Nanobody replacements against a Corynebacterium Rieske domain-containing protein

The site on this Rieske domain-containing protein from Corynebacterium posed a mixed chemical problem. Its strands offered nonpolar side chains to be covered and backbone groups to be hydrogen-bonded, while acidic residues lay on the flanks. A structure prediction model supplied all the structures and outcomes described here, so they may not match real binding.

Target: MTHLVLIAAVDELSPGTIRVFPREDTGLGAPLALVRDLNGEFHAVEDSCPHVGASFGRGVVHPDAVIECPLHHGLWCLRSGDAVRYPARTPAKIRRVEVREGGVWVSAGG

Starting nanobody: QVQLQESGGGLVQAGGSLRLSCAASGNISGLNDMGWYRQAPGKEREFVAAISRRGSTAYADSVKGRFTISRDNAKNTVYLQMNSLKPEDTAVYYCASGSPEYWGQGTQVTVSS

Predicted structure:
Amino acid sequence: MTHLVLIAAVDELSPGTIRVFPREDTGLGAPLALVRDLNGEFHAVEDSCPHVGASFGRGVVHPDAVIECPLHHGLWCLRSGDAVRYPARTPAKIRRVEVREGGVWVSAGG
Amino acid sequence: QVQLQESGGGLVQAGGSLRLSCAASGNISGLNDMGWYRQAPGKEREFVAAISRRGSTAYADSVKGRFTISRDNAKNTVYLQMNSLKPEDTAVYYCASGSPEYWGQGTQVTVSS
């Protein structure tokens, strides 16, 4: 059974925004980027761009749940982690997200 | 090892209030979110409220506006303030951590009409 951890309230993020949570804020094993996409859906990715380890925090949220790393502008799919545009090649590490009870819950497993 | 100790349960008239406490002890540095669950006789255990490490909260619809979860990190204690209690709130209330998962022993809350 995958354990889910309450990370944030739904109203803490507007659509199209990214919020970074260091390990100290969540108790998870890695820093987390929580993304609310342009349709209002939540996604969670470990906050280390697979290209060179940059934070996604100043990145860009694109349509269809795609995130752009701010450093070299690779694109990753937030649903699957798949690389979408060079220099993205290695998949991003996606965490399961559930929205319930007004909260955003993220898997604890790495 | 982590131990969770609930207190504050009891018998109260409908419309009354109770405050539950959950003190965490042991190797608690790795705990993240904390929450309250309840189980009435013959029913499945259900979610009541949770609070994140940062203090963000979530509530079951049945308790929104009546119950408030809070935490005091200095005391490693989580609270559930229960107002406007109804007979339907009668249950054993359990404190739990989300990951790693630990459970308290439970405290009985009985709301009489």

Residues were numbered sequentially along each chain, without an antibody numbering scheme. In the starting model, the binder's CDR1 met target V5 and L6, its CDR2 spanned target L6 to A8 and the stretch around D25, and its CDR3 reached target H3. Binder F47 and A50 lay against target W105. Each variant was built on the baseline, the best design up to that point, and compared with it.

Variant 1. The binder bearing R53K was predicted to perform like the baseline. In CDR2, lysine kept arginine's hydrogen bond to the backbone of target E24 but gave up its contacts with target D25, T26 and G27. Binder S52 also left target I7, and binder E101 lost its hydrogen bond to target H3. Either long, basic side chain seemed adequate beside this acidic stretch, and R53 was retained.

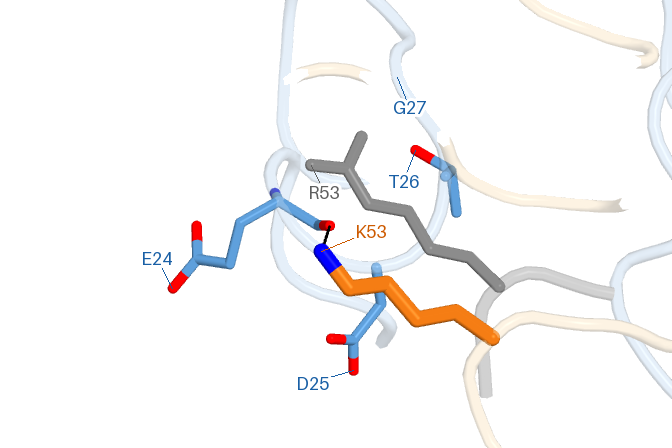
R53K beside target E24, D25, T26 and G27, with the old side chain gray, the new one orange and target residues blue. The close-ups each come from a single predicted structure, whose polar contacts are dashed; a bond that most other predictions lack is treated as absent in the text.

Variant 2. Following N32S, the target was expected to be bound better than by the baseline. Asparagine in CDR1 had rested against target V5, whereas the smaller serine only grazed target V5, T26 and G27. No new bond from serine accounted for the gain. This variant became the baseline.

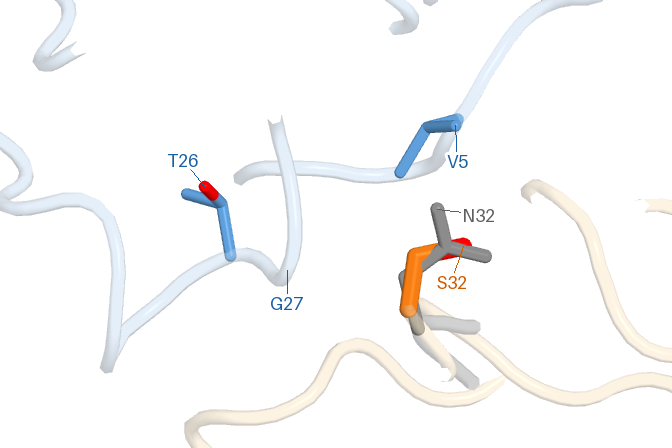
N32S with target V5, T26 and G27.

Variant 3. In the S56L variant, predicted recognition of the target was poorer. The CDR2 serine had touched target A8 and hydrogen-bonded to target E12. Leucine contacted target L6, A8 and A9 but could not make that bond. Nearby, binder R54 switched its salt bridge from target D25 to E12 and bonded to the I7 backbone, while binder S52 and A58 lost contact with target I7 and E101, respectively. Added nonpolar contact apparently did not repay the loss of a small hydrogen-bond donor, and S56 stayed.

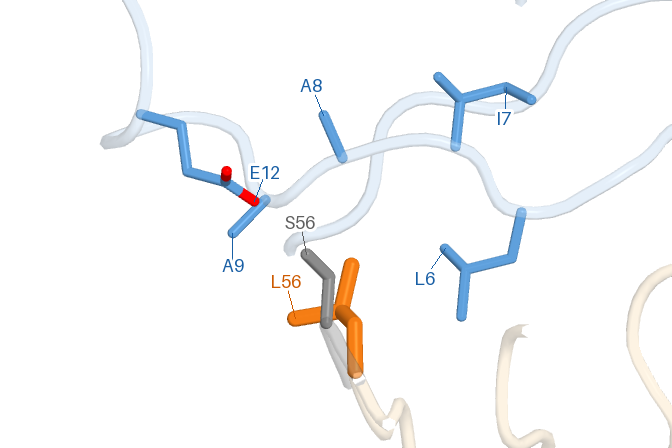
S56L with target L6, I7, A8, A9 and E12.

Variant 4. The R54K variant's affinity was estimated to be close to that of the baseline. The CDR2 arginine had lain against target F21 and D25, forming a salt bridge with D25 but sitting near the like charge of target R19. Lysine kept only the contact with D25. Losing an attraction and a repulsion together may have evened out. R54 was kept.

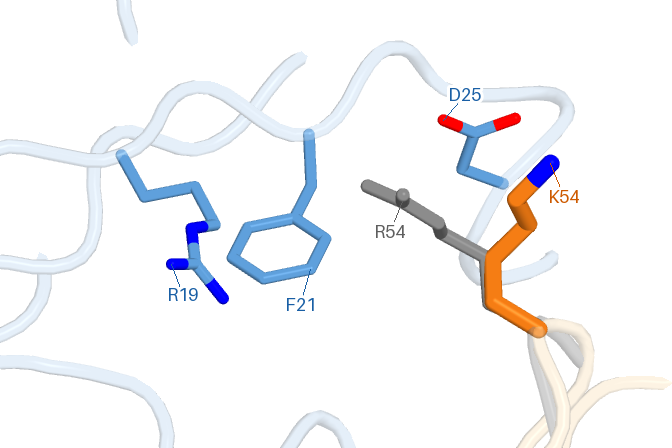
R54K with target R19, F21 and D25.

Variant 5. The binder bearing D33Y was predicted to underperform the baseline. Aspartate in CDR1 had contacted target V5 and L6 and hydrogen-bonded to the L6 backbone. Tyrosine kept both contacts and reached target W105, but lost the bond. Binder G98 also lost a backbone hydrogen bond to target H3, and binder R54 left target F21. The ring was probably too long to engage the strand backbone, and it was not adopted.

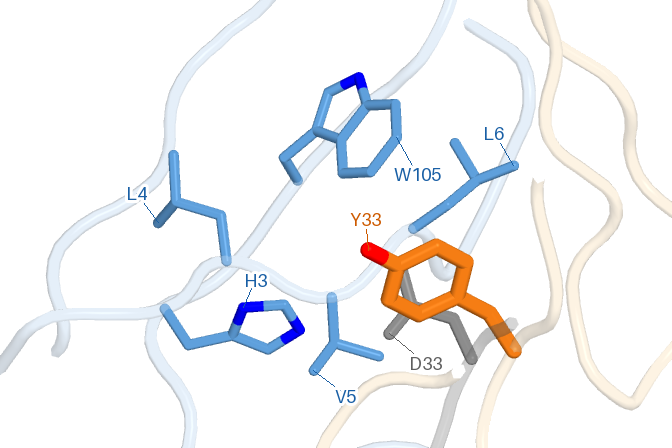
D33Y with target H3, L4, V5, L6 and W105.

Variant 6. Following A50W, S56I and E101I together, the target was expected to be bound far worse. In the baseline, A50 in CDR2 had touched target W105, S56 had bonded to target E12, and binder E101 in CDR3 had skimmed target H3. The variant could not be placed reliably on the target, so its contacts were unknown and no single replacement could be blamed. All three were dropped.

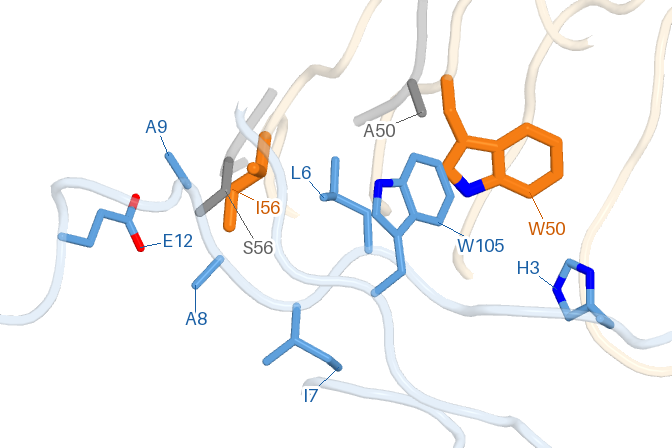
S56I and A50W with target L6, A8, E12 and W105.

Variant 7. In the D33S variant, predicted recognition was better. Serine made the same contacts as aspartate, touching target V5 and L6 and hydrogen-bonding to the L6 backbone. A plausible explanation was that a small, neutral hydroxyl preserved the bond without the cost of stripping water from a charge beside nonpolar residues. D33S joined N32S in the baseline.

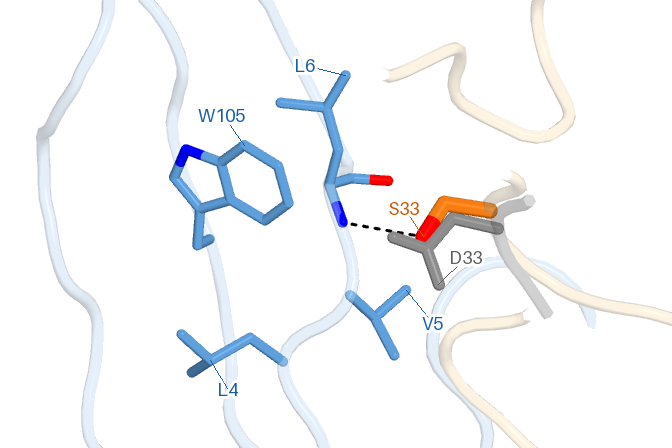
D33S with target L4, V5, L6 and W105.

Variant 8. The S99G variant's affinity was estimated to be lower than that of the baseline. Serine in CDR3 had only brushed target V5, T26, G27 and A108, while glycine formed a backbone-to-backbone hydrogen bond with target L4. The contacts did not explain the decline, although glycine may have loosened the loop. S99 was retained.

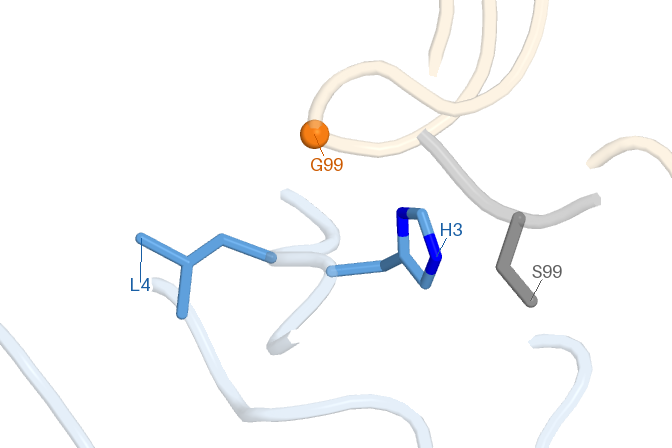
S99G with target H3 and L4, the old binder laid onto the new pose.

Variant 9. The binder bearing S52K was predicted to fall far short of the baseline. Serine in CDR2 had fitted against target L6 and I7, and with lysine the model found no dependable binding arrangement. A long, charged side chain probably had no room against this nonpolar part of the strand. S52 stayed.

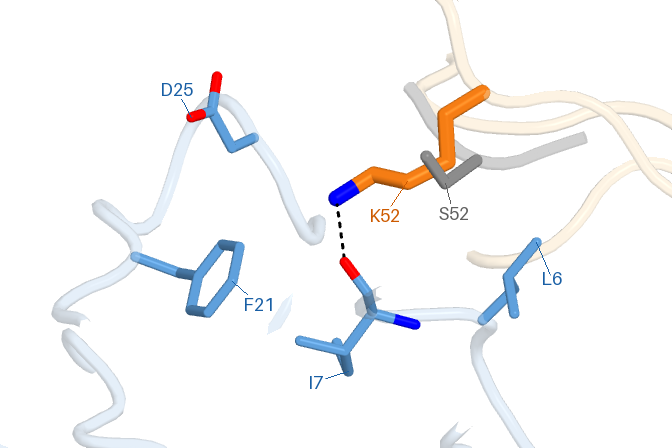
S52K with target L6, I7, F21 and D25.

Variant 10. Following G98W, the target was expected to be bound far worse. Glycine in CDR3 had made slight contact with target H3, L4 and V5. Tryptophan reached target W105, but binder S33 lost target V5 and binder A50 lost target L6. The bulky ring seemed to push the binder off the strand, so G98 was kept.

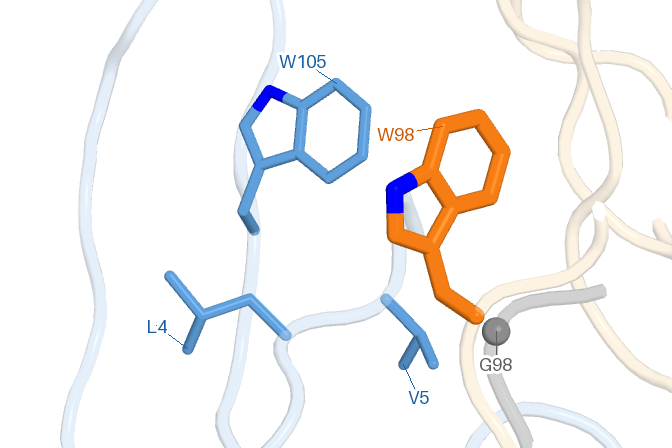
G98W with target L4, V5 and W105.

Variant 11. In the S56R variant, predicted recognition was far poorer. Arginine kept the contact with target A8 and replaced serine's hydrogen bond to target E12 with a salt bridge, but it also approached the positive charge of target R19. Taken with S56L, this suggested that the position needed a small side chain, with repulsion a possible further cost here. The baseline was unchanged.

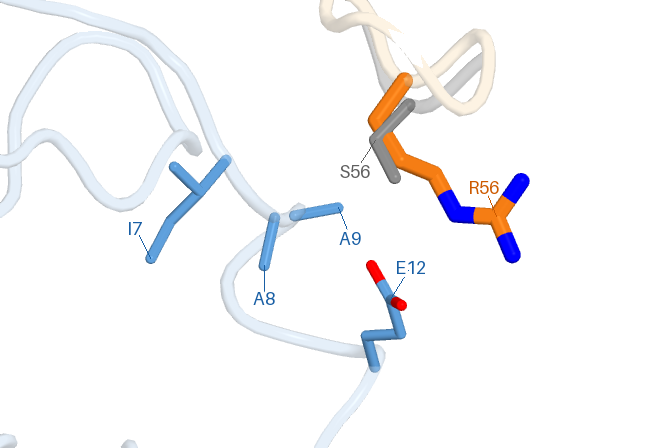
S56R with target I7, A8, A9 and E12.

Variant 12. With S29E, S32N and Y59D together, affinity was estimated to be higher than that of the baseline. Position 29 in CDR1 had no stable target contact before or after, and position 59 in CDR2 only grazed target E101 either way. The restored N32 rested against target V5 and D25, where serine had made only light contact. Framework Y37 gained target T2, while binder A50 lost target L6. No replacement could be credited alone, especially as serine had earlier been favored at position 32. All three entered the baseline.

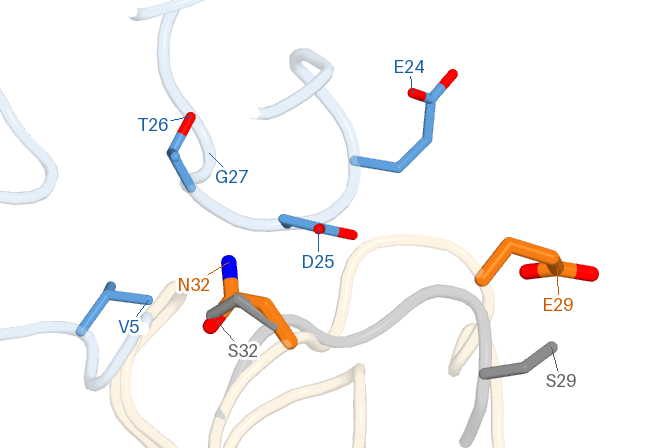
S32N and S29E with target V5, E24, D25, T26 and G27.

Variant 13. The binder bearing S33T, S52N and R54H was predicted to underperform the baseline. T33 kept the hydrogen bond to the target L6 backbone but lost the close fit against V5 and L6. N52 added a bond to that backbone but left target I7, and H54 exchanged the salt bridge with target D25 for a hydrogen bond. Binder N32 and Y37 gained bonds to the target backbone, while N32 left target V5 and binder R53 left target E24 and D25. Together, the new bonds apparently did not offset the poorer packing, and the set was discarded.

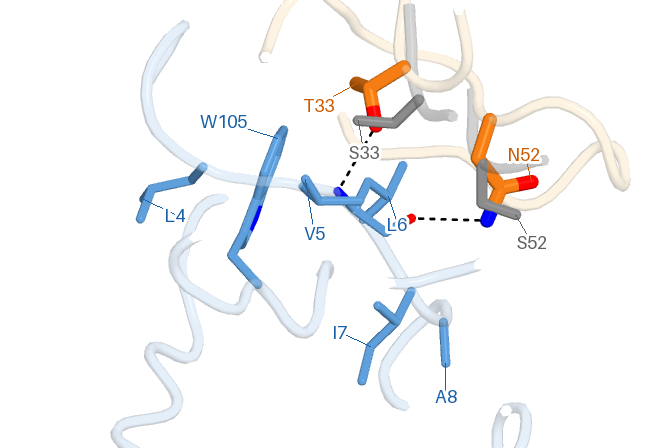
S33T and S52N with target V5, L6, I7 and A8.

Variant 14. Following S33Y, A50F and D59N, the target was expected to be bound far worse. The old residues had bonded to target L6, touched target W105 and grazed target E101, respectively. The variant's placement was too uncertain to assign new contacts. Crowding by two added rings was plausible, given the earlier result with tyrosine at 33, but the effects could not be separated. None was carried forward.

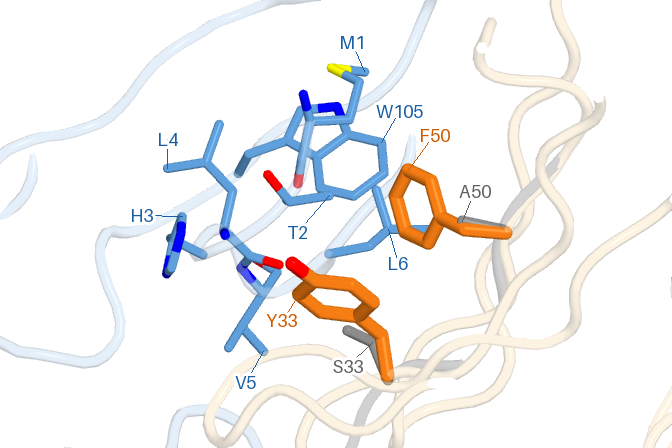
S33Y and A50F with target L4, V5, L6 and W105, the variant laid onto the earlier design's pose.

Variant 15. In the T57P variant, predicted recognition was intact. Threonine and proline at this CDR2 position both made only glancing contact with target L6 and A9, although binder Y37 lost target T2. The side chain appeared to contribute little, and T57 remained.

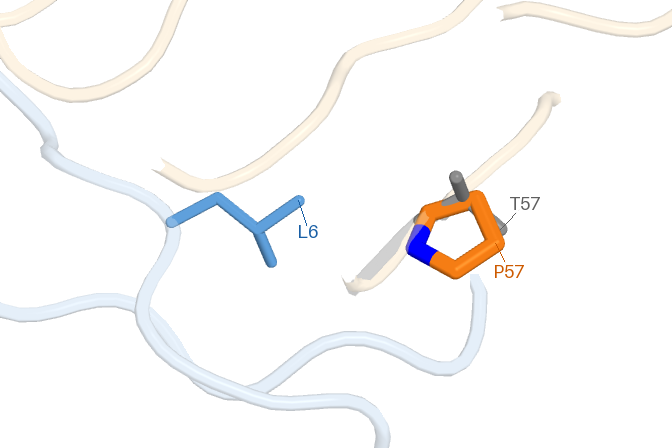
T57P beside target L6.

Variant 16. With R54S, D59N and G98L, affinity was estimated to be far lower than that of the baseline. S54 lost the salt bridge with target D25, N59 gained a backbone-to-backbone hydrogen bond with target E101, and L98 brushed target H3, L4 and W105. Binder N32 and S33 both left target V5, and binder Y37 left target T2. The retreat from V5 resembled that with G98W, but the loss of the positive charge at 54 could also have mattered. The set was dropped.

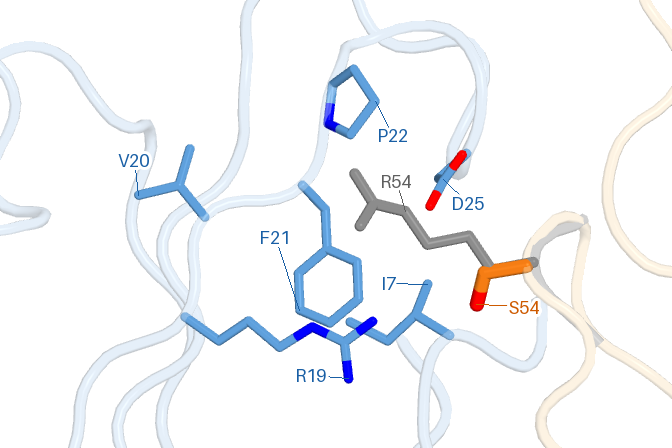
R54S with target I7, R19, F21 and D25.

Variant 17. The binder bearing S99G, now on the newer baseline, was predicted to underperform it. Glycine again traded serine's faint contacts, here with target V5, G27 and A108, for a backbone hydrogen bond with target L4, and binder R54 gained target P22. The contacts still offered no explanation, leaving added loop flexibility as a possibility. S99 was kept.

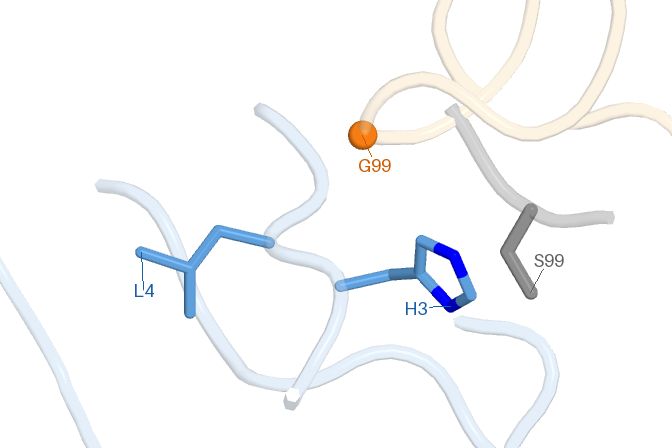
S99G with target H3 and L4, the old binder laid onto the new pose.

Variant 18. Following T57L, the target was expected to be bound about as well as by the baseline. Like threonine, leucine only skimmed target L6 and A9, with a further light touch on target G102. Binder D59 gained a backbone hydrogen bond with target E101, and binder Y37 lost target T2. As with proline, the position seemed tolerant, and T57 stayed.

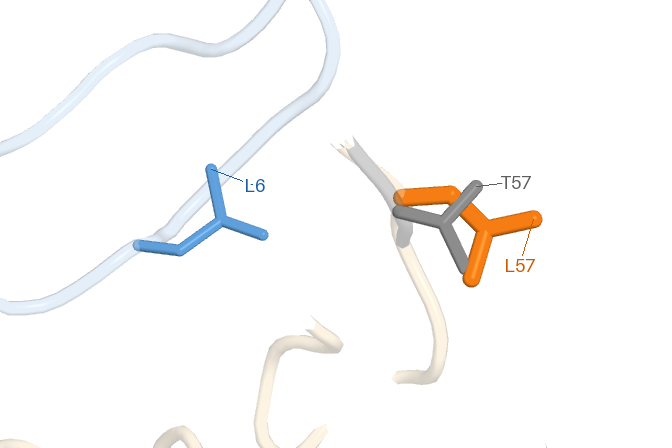
T57L beside target L6.

The best design overall was variant 12, which differed from the start by S29E, D33S and Y59D. It was predicted to bind far better than the starting nanobody, and its interface was modelled with confidence.

Final nanobody: QVQLQESGGGLVQAGGSLRLSCAASGNIEGLNSMGWYRQAPGKEREFVAAISRRGSTADADSVKGRFTISRDNAKNTVYLQMNSLKPEDTAVYYCASGSPEYWGQGTQVTVSS

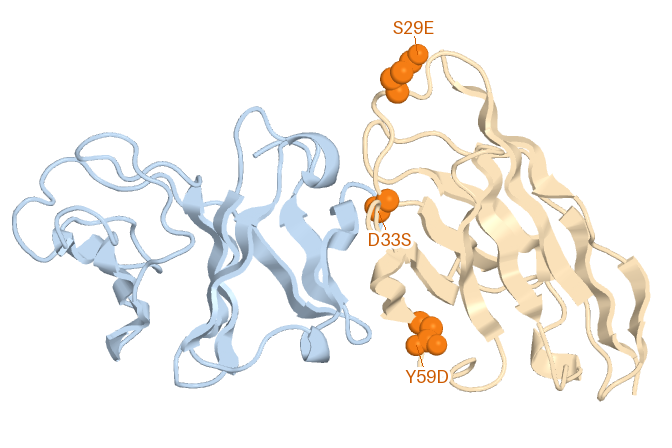
The whole final complex, with the target pale blue, the binder pale orange and the side chains that differ from the start as orange spheres.

The predictions favored a close fit of small side chains along the target strand from V5 to A8. Binder position 33 did best as a neutral serine bonded to the L6 backbone, with S52 against target L6 and I7 and S56 bonded to target E12. Beside target E24 and D25, arginine or lysine served at binder positions 53 and 54. Binder F47 and A50 covered target W105, and binder Y37 and W103 met the target's N-terminus. Position 57 tolerated change, while the individual effects of positions 29 and 59 and the best residue at 32 remained unresolved.

The predictions argued against large side chains at binder positions 33, 52, 56 and 98, and against glycine at 99. Aromatic residues at 50 were also suspect, though they were tried only in combination. An extra hydrogen bond, salt bridge or aromatic contact was not enough to improve a design, particularly when the fit along the strand suffered.